The target is a glyoxalase/bleomycin resistance protein/dioxygenase from Pseudomonadota.

Target sequence: MKYSVSIDVPDLAKGIAFYTDVFGVQEVARPIDVYAVLRGSGGQAFGIIQKPEGSEPAPETDDRRHYTRHWTPVHMDIEVDDFDATLDRLTAAGGTVEQVFDMENRPKTAFCADPFGNGFCLMETRD

Starting minibinder: GLIFKSLFFVIKDGELYFEVTVELDGEEVTVRMYWSVENKKYKRVEGETEDGDYELTEEEIEEAINAMIEKLLNI

The two are predicted to dock like this:
């Protein structure tokens, strides 16, 4: 089985800037002006693609793309080396920290969102 | 003619490639288009079928790249 993951954003430059500023991802492909591949320090990559607000997400649907935060049944788990610094960069870049779980003797986690409505879980690297 | 079936990107052994599966004259061909970060273009393109390596013509390579672009623009 093969798969890849892509994140829809309303503005590609803003999308790339967010993930670069927060996570230090590297743009490793730009086959067209509205689509890039970004790779993290762990060697994994995801696609980021520009799709307009209000555009049709699938054929023959009443749904439209809205880049406001809403619940979806899919999210990424993003593990980082410096959890607290990453949360600061996330907030400064326009993301949202929804809840932090800071339990004694456990790696920290947080429920977060990017500025484009995509929820993800931030996790502290464990030893 | 070419019928588009799927598109993925893959990172393997430090290389990034786009993998496009197409149908060419009734045969399913997987086209791997390796991206050069340094040169911002494809550095090599390889074809494969169930039976092994498939030698792509320049025209087939261009059709596969155009099919990938069309898919990216329409999703």
């Amino acid at each position: 089985m093969k798969y890849s993951v892509s994140i829809d954003v309303p503005d590609l430059a803003k999308g790339i800037a967010f993930y670069t500023d927060v996570f230090g991802v590297q743009e490793v492909a730009r086959p067209i002006d509205v689509y890039a591949v970004l790779r993290g320090s762990g060697g994994q990559a995801f696609g980021i693609i520009q799709k307009p607000e209000g555009s049709e997400p699938a054929p023959e649907t009443d749904d439209r793309r809205h880049y406001t935060r809403h619940w979806t049944p899919v999210h990424m788990d993003i593990e980082v080396d410096d959890f607290d610094a990453t949360l600061d960069r996330l907030t400064a870049a326009g993301g949202t920290v929804e809840q932090v779980f800071d339990m004694e003797n456990r790696p920290k986690t947080a429920f977060c969102a990017d500025p484009f409505g995509n929820g993800f879980c931030l996790m502290e690297t464990r030893d | 003619g070419l019928i588009f079936k799927s598109l993925f990107f893959v990172i393997k052994d430090g290389e990034l490639y786009f993998e496009v599966t197409v149908e060419l004259d009734g045969e399913e061909v997987t086209v791997r288009m390796y991206w050069s970060v340094e040169n911002k273009k494809y550095k090599r393109v390889e074809g494969e079928t169930e039976d092994g390596d498939y030698e792509l013509t320049e025209e087939e390579i261009e059709e596969a790249i155009n099919a990938m672009i069309e898919k990216l623009l329409n999703i």

All structures and outcomes below were computed, and none was measured in an experiment.

## Variant 1: F18→L

With F18→L in the binder's second strand, the modelled interface deteriorated. The phenylalanine had lain against target A29, P31, Y35 and V37, whereas the variant could not be placed with confidence. Leucine is hydrophobic too, but may be too small to cover this patch as a flat ring does.

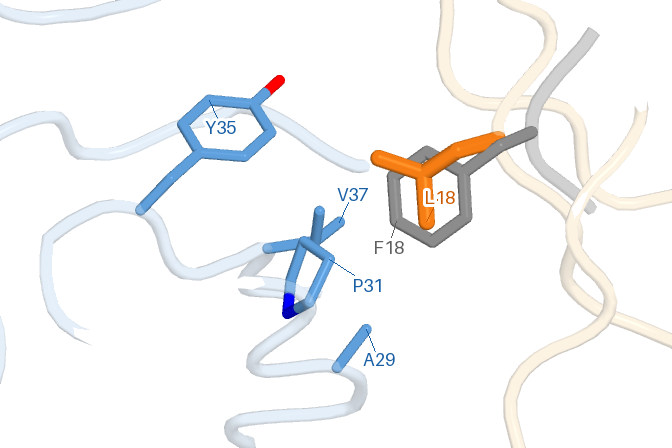
F18→L beside target A29, P31, Y35 and V37, with the old side chain gray, the new one orange and target residues blue. In every panel, a dashed line is a polar contact in that particular model; the description keeps to bonds found in a majority of the models.

## Variant 2: F9→I

F9→I, in the first strand, scored about level with the starting design, which remained the running best. The ring had touched target S4, V37, A45, F46 and G47. Isoleucine kept only the packing on V37 and added a backbone hydrogen bond to S4, while binder L16 lost target A29 and binder F18 lost target Y35. The new bond may have offset the reduced packing.

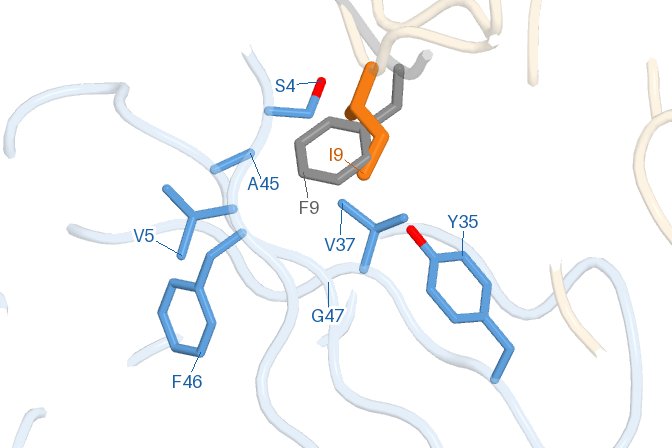
F9→I with target S4, V37, A45, F46 and G47.

## Variant 3: I11→V, F18→E, E19→T

Together, I11→V, F18→E and E19→T were predicted to bind far worse. No reliable pose emerged. The swaps shortened the side chain resting on target R39, put a charge against the hydrophobic patch around target P31, and removed the acid paired with target K2. Any of these could have contributed.

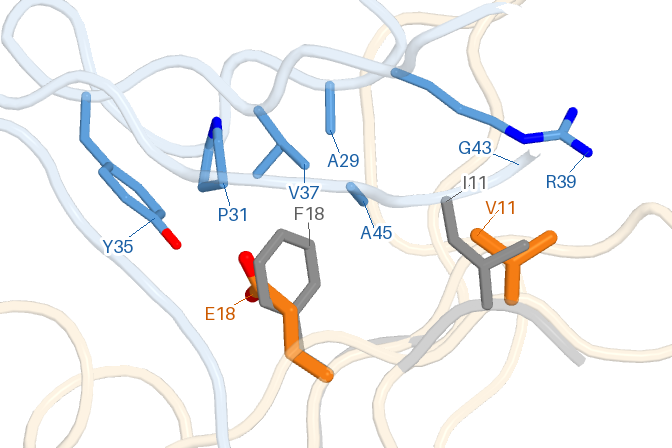
F18→E and I11→V near target A29, P31, Y35, V37 and R39.

## Variant 4: F8→K, I11→Q, L73→G

The combination of F8→K, I11→Q and L73→G was far inferior by the score. Binder F8 had packed against target K2 and Y3, I11 against R39, and L73 against I32; the variant's placement was uncertain. Lysine might repel K2, and glycine offers no side chain and tends to loosen helices, but the effects could not be separated.

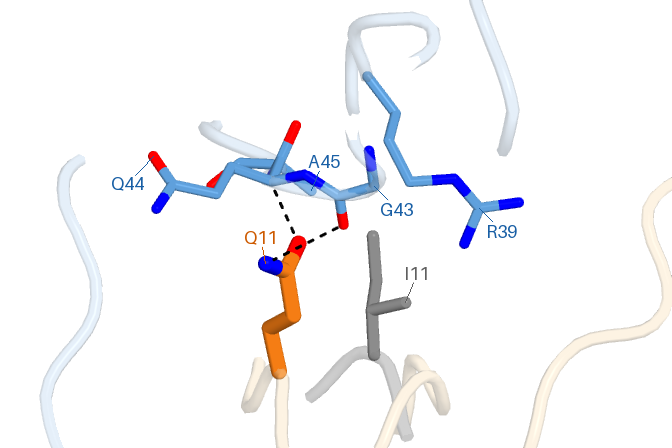
I11→Q near target R39, G43, Q44 and A45.

## Variant 5: I75→Q

I75→Q, at the binder's C-terminus, improved the modelled interface and became the running best. The isoleucine had made backbone hydrogen bonds to target K51 and R65. Glutamine kept the one to R65, binder L72 and L73 made backbone bonds to K51, and binder M68 gained contact with target P31. A polar residue may suit this end near basic side chains, though the contacts did not clearly explain the gain.

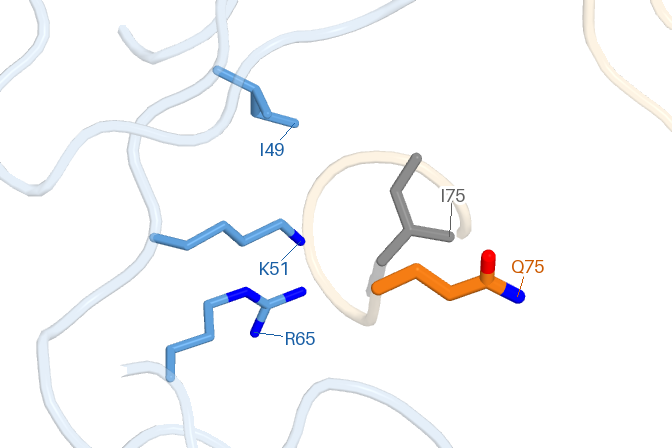
I75→Q with target I49, K51 and R65.

## Variant 6: L73→Y

The helix swap L73→Y made no appreciable difference to the score and was not kept. Tyrosine packed on target I32 and V34 in place of the leucine's backbone bond to K51, and binder W35 gained a hydrogen bond to the target V28 backbone. Binder L16 lost target V37 and M68 lost target P31, so gains and losses seemed to cancel.

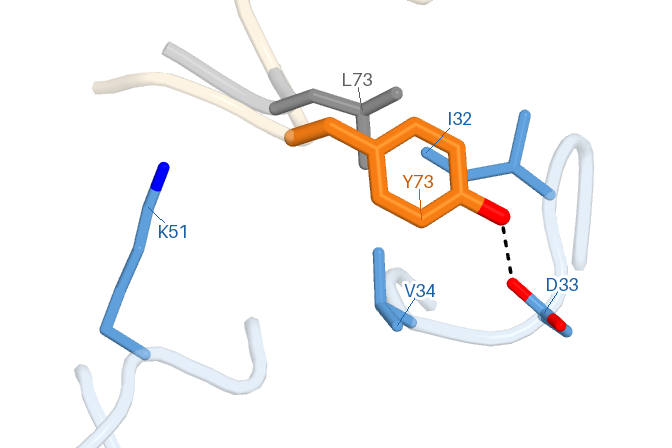
L73→Y with target I32, D33, V34 and K51.

## Variant 7: L72→F

After L72→F, the modelled interface deteriorated sharply. The leucine had sat among target I32, Y35 and I49, with a backbone hydrogen bond to K51. Phenylalanine gave no dependable pose, suggesting that this recess had too little room for a rigid ring.

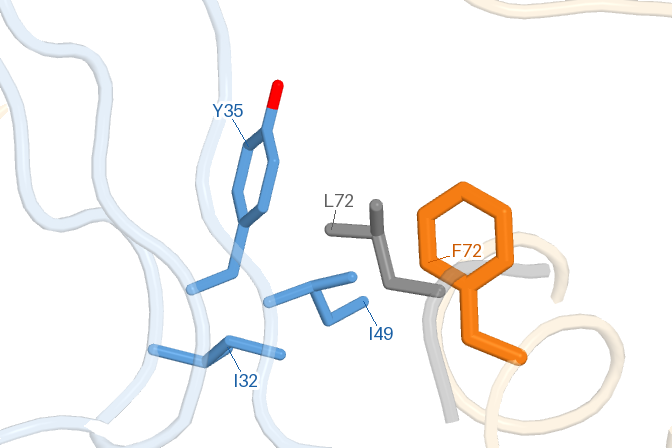
L72→F, laid onto the earlier design's pose, with target I32, Y35 and I49.

## Variant 8: F9→E

F9→E was predicted to bind worse than the running best. Glutamate gave up the ring's packing on target S4, V37, A45 and F46 and touched K2 instead. Nearby contacts shifted: binder L7 reached target S4 and Y17 hydrogen-bonded to K2, but F8 lost Y3 and L16 lost A29. Since isoleucine had been tolerated, this largely nonpolar surface probably needed hydrophobic character more than a ring.

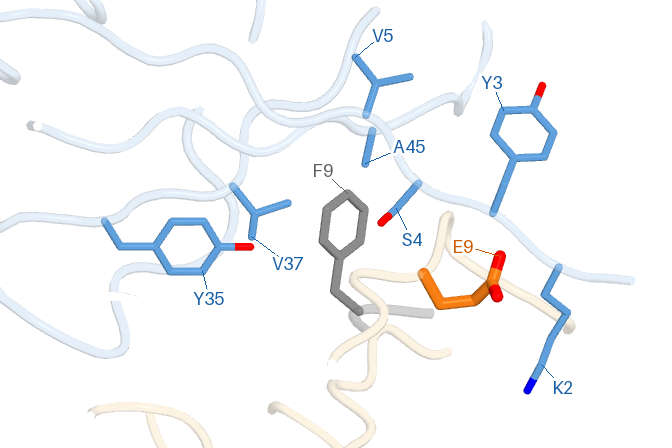
F9→E with target K2, S4, V37 and A45.

## Variant 9: W35→L

By the score, W35→L in the third strand was much inferior. The tryptophan had stretched along target A29, R30 and P31, and without it the binder had no well-defined position. Leucine probably could not span the stretch covered by the broad indole.

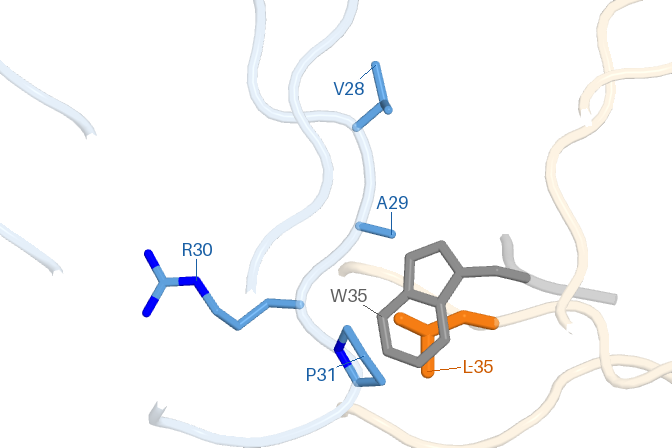
W35→L with target V28, A29, R30 and P31.

## Variant 10: I11→M, F18→Y, E19→N

Combining I11→M, F18→Y and E19→N gave a far poorer modelled interface. The pose was again unreliable. Tyrosine retained the ring but brought a hydroxyl to the patch around target P31 and V37, asparagine could not form the salt bridge with target K2, and methionine changed the shape facing R39. No single swap could be blamed.

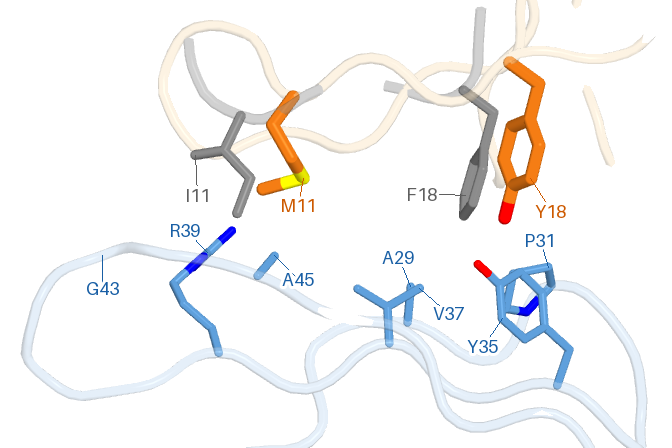
F18→Y and I11→M near target A29, P31, Y35, V37 and R39.

## Variant 11: V37→Y, Y42→D, N74→A

The variant carrying V37→Y, Y42→D and N74→A was predicted to bind much worse. Binder V37 had packed on target V28, while Y42 and N74 had only grazed P31 and K51. No trustworthy complex resulted. Crowding by the tyrosine, or destabilization of the fourth strand by aspartate, was possible, but the contacts left the cause open.

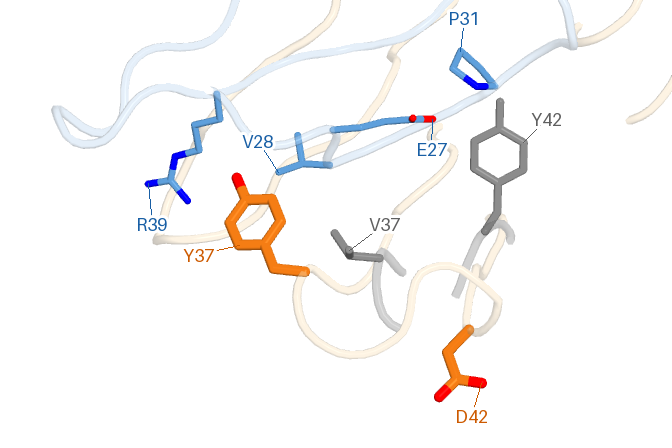
V37→Y and Y42→D near target E27, V28, P31 and R39.

## Variant 12: W35→L, Q75→K

Pairing W35→L with Q75→K was also far inferior by the score. Neither the packing along target A29 to P31 nor the backbone bond to R65 could be assigned in the uncertain pose. W35→L alone had produced a similar drop, so little was learned about placing lysine near the basic R65.

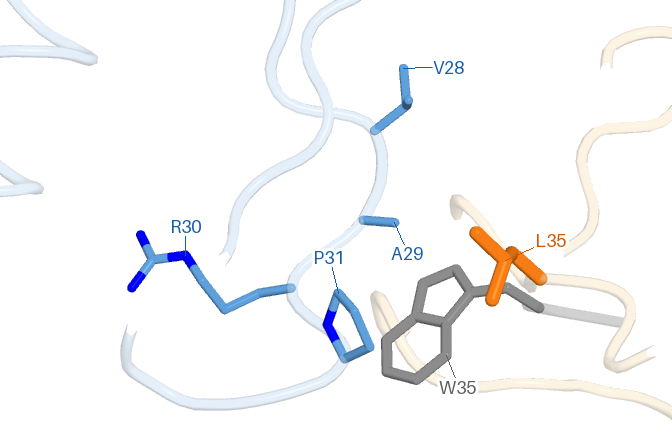
W35→L beside target V28, A29, R30 and P31.

## Variant 13: F8→N

The modelled interface deteriorated with F8→N. Where the ring had packed on target K2 and Y3, asparagine only brushed Y3 and S4, and binder M68 lost target P31. A short polar side chain seemed a poor partner for the nonpolar stem of K2.

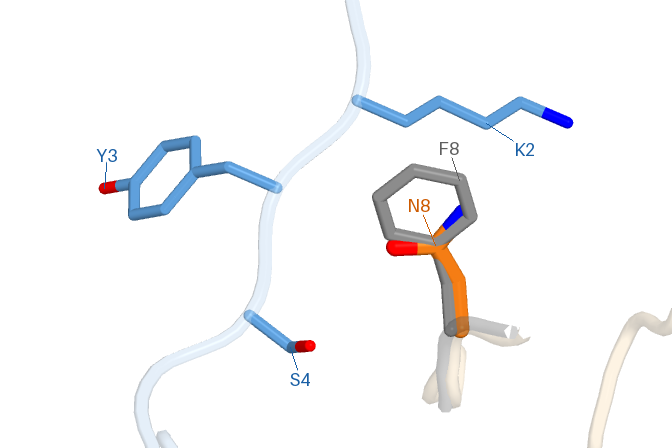
F8→N with target K2, Y3 and S4.

## Variant 14: W35→V

W35→V was predicted to bind far worse. Valine held on to target A29 but reached neither R30 nor P31. Together with the leucine result, this suggested that the position needed the tryptophan's size as well as its hydrophobicity.

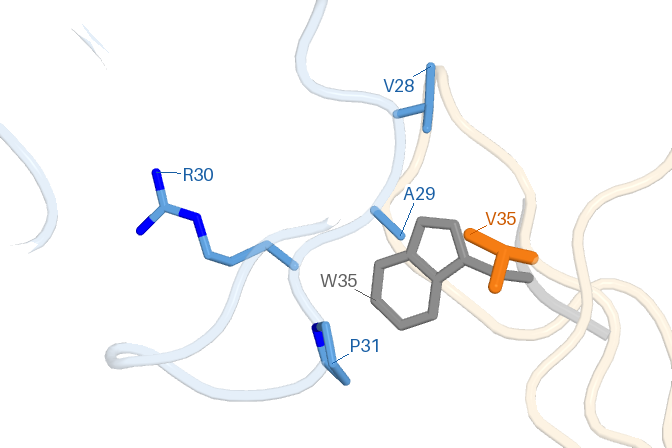
W35→V with target V28, A29, R30 and P31.

## Variant 15: F8→L, V37→E

F8→L with V37→E was superior by the score, and both swaps entered the running best. Leucine kept the packing on target K2 but not Y3. Glutamate still rested on target V28 and added a salt bridge with R39, which binder I11 no longer touched. Binder F9 gained a backbone hydrogen bond to target S4, while L73 lost its bond to K51. The charge pair was a plausible source of the gain, though neither swap was tried alone.

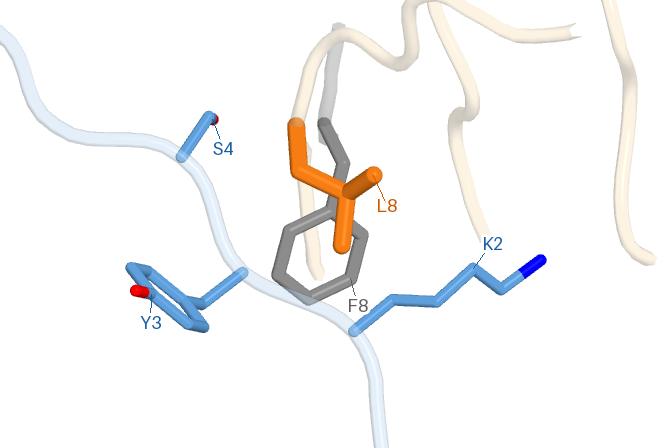
F8→L with target K2, Y3 and S4.

## Variant 16: F18→L, V20→T, E37→P

With F18→L, V20→T and E37→P, the modelled interface deteriorated greatly. Leucine touched target P31, I32 and Y35, losing A29 and V37. Proline gave up both the V28 packing and the R39 salt bridge, and position 20 had no steady contact before or after. The helix also appeared to slide, with binder L72 leaving target I32 and Y35 for V34. F18→L had already been unfavorable alone, and losing the charge pair may have added to that.

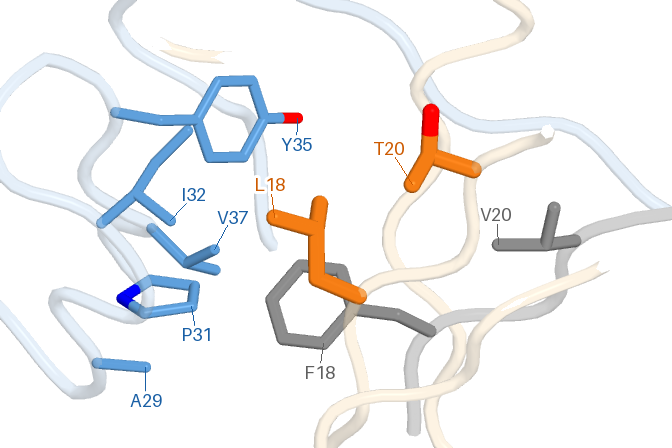
F18→L and V20→T near target A29, P31, I32, Y35 and V37.

## Variant 17: A64→V, L72→V, L73→Y

The helix swaps A64→V, L72→V and L73→Y were predicted to bind better, and the variant became the running best. V72 lost target I49 but kept I32, Y35 and the backbone bond to K51. Y73 added target V34 to the I32 contact, and binder M68 gained I32 and Y35. Position 64 stayed without steady contact. The smaller residue at 72 may have let the helix settle closer, but this was not isolated, and L73→Y alone had been neutral on an earlier design.

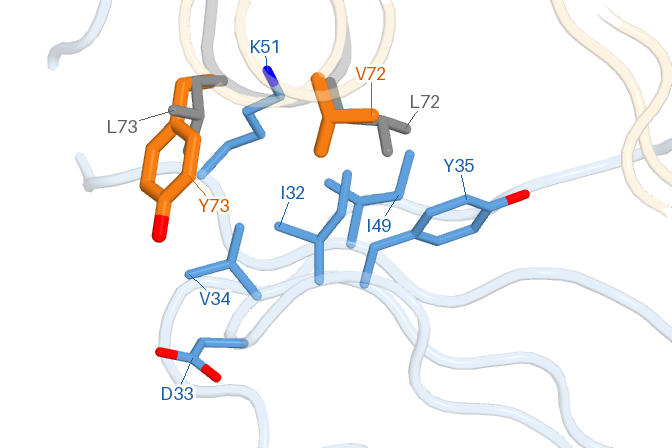
L72→V and L73→Y with target I32, V34, Y35, I49 and K51.

## Variant 18: L16→V, E19→F

L16→V with E19→F proved far inferior by the score. Binder L16 had packed on target V28 and V37, but valine only skimmed V28 and A29. Phenylalanine traded the K2 salt bridge for a glancing contact. Binder E37 left target R39 for A29 and the R30 backbone, and M68 lost P31 and I32. Reduced packing and lost charge pairing probably both mattered.

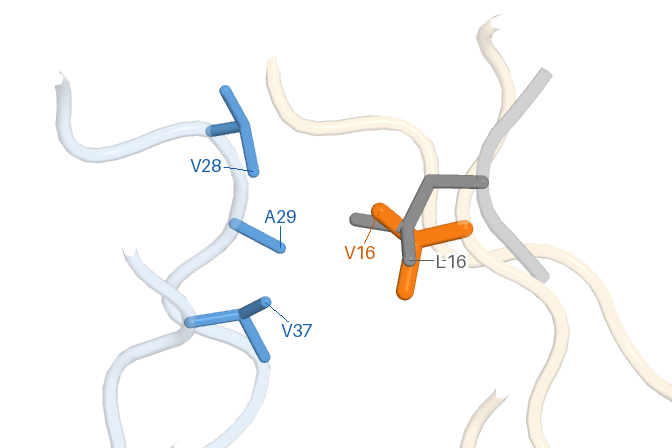
L16→V with target V28, A29 and V37.

## The final design and what the target favors

Variant 17 was the best overall, carrying F8→L, V37→E, A64→V, L72→V, L73→Y and I75→Q. It was far superior to the start by the score, with a confidently predicted interface.

Final sequence: GLIFKSLLFVIKDGELYFEVTVELDGEEVTVRMYWSEENKKYKRVEGETEDGDYELTEEEIEEVINAMIEKVYNQ

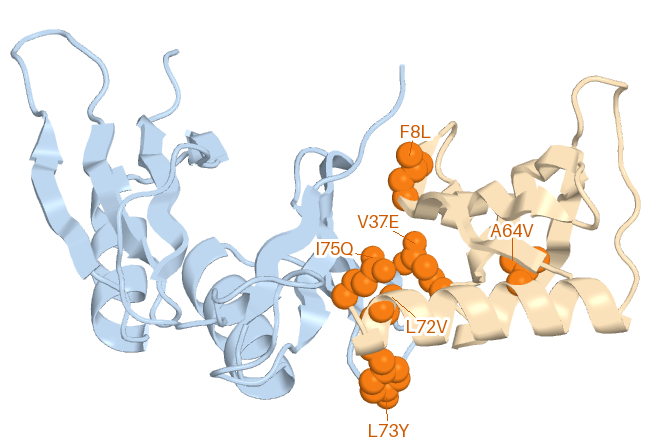
The final complex, with the target pale blue, the binder pale orange and side chains that differ from the start as orange spheres.

The predictions favored large aromatics at the center: binder F18 over target A29, P31, Y35 and V37, and W35 along target A29 to P31. Beside them, they favored hydrophobic residues at binder 8 and 9, with leucine retained at 16. On the helix, the preferred set was M68, I69, V72 and Y73 around target I32, followed by a polar Q75. Acids at binder 19 and 37 paired with target K2 and R39, although their value was only seen in combined swaps.

The predictions argued against smaller aliphatic residues at binder 18 or 35, a short polar side chain at 8, an acid at 9, and a bulky ring at 72.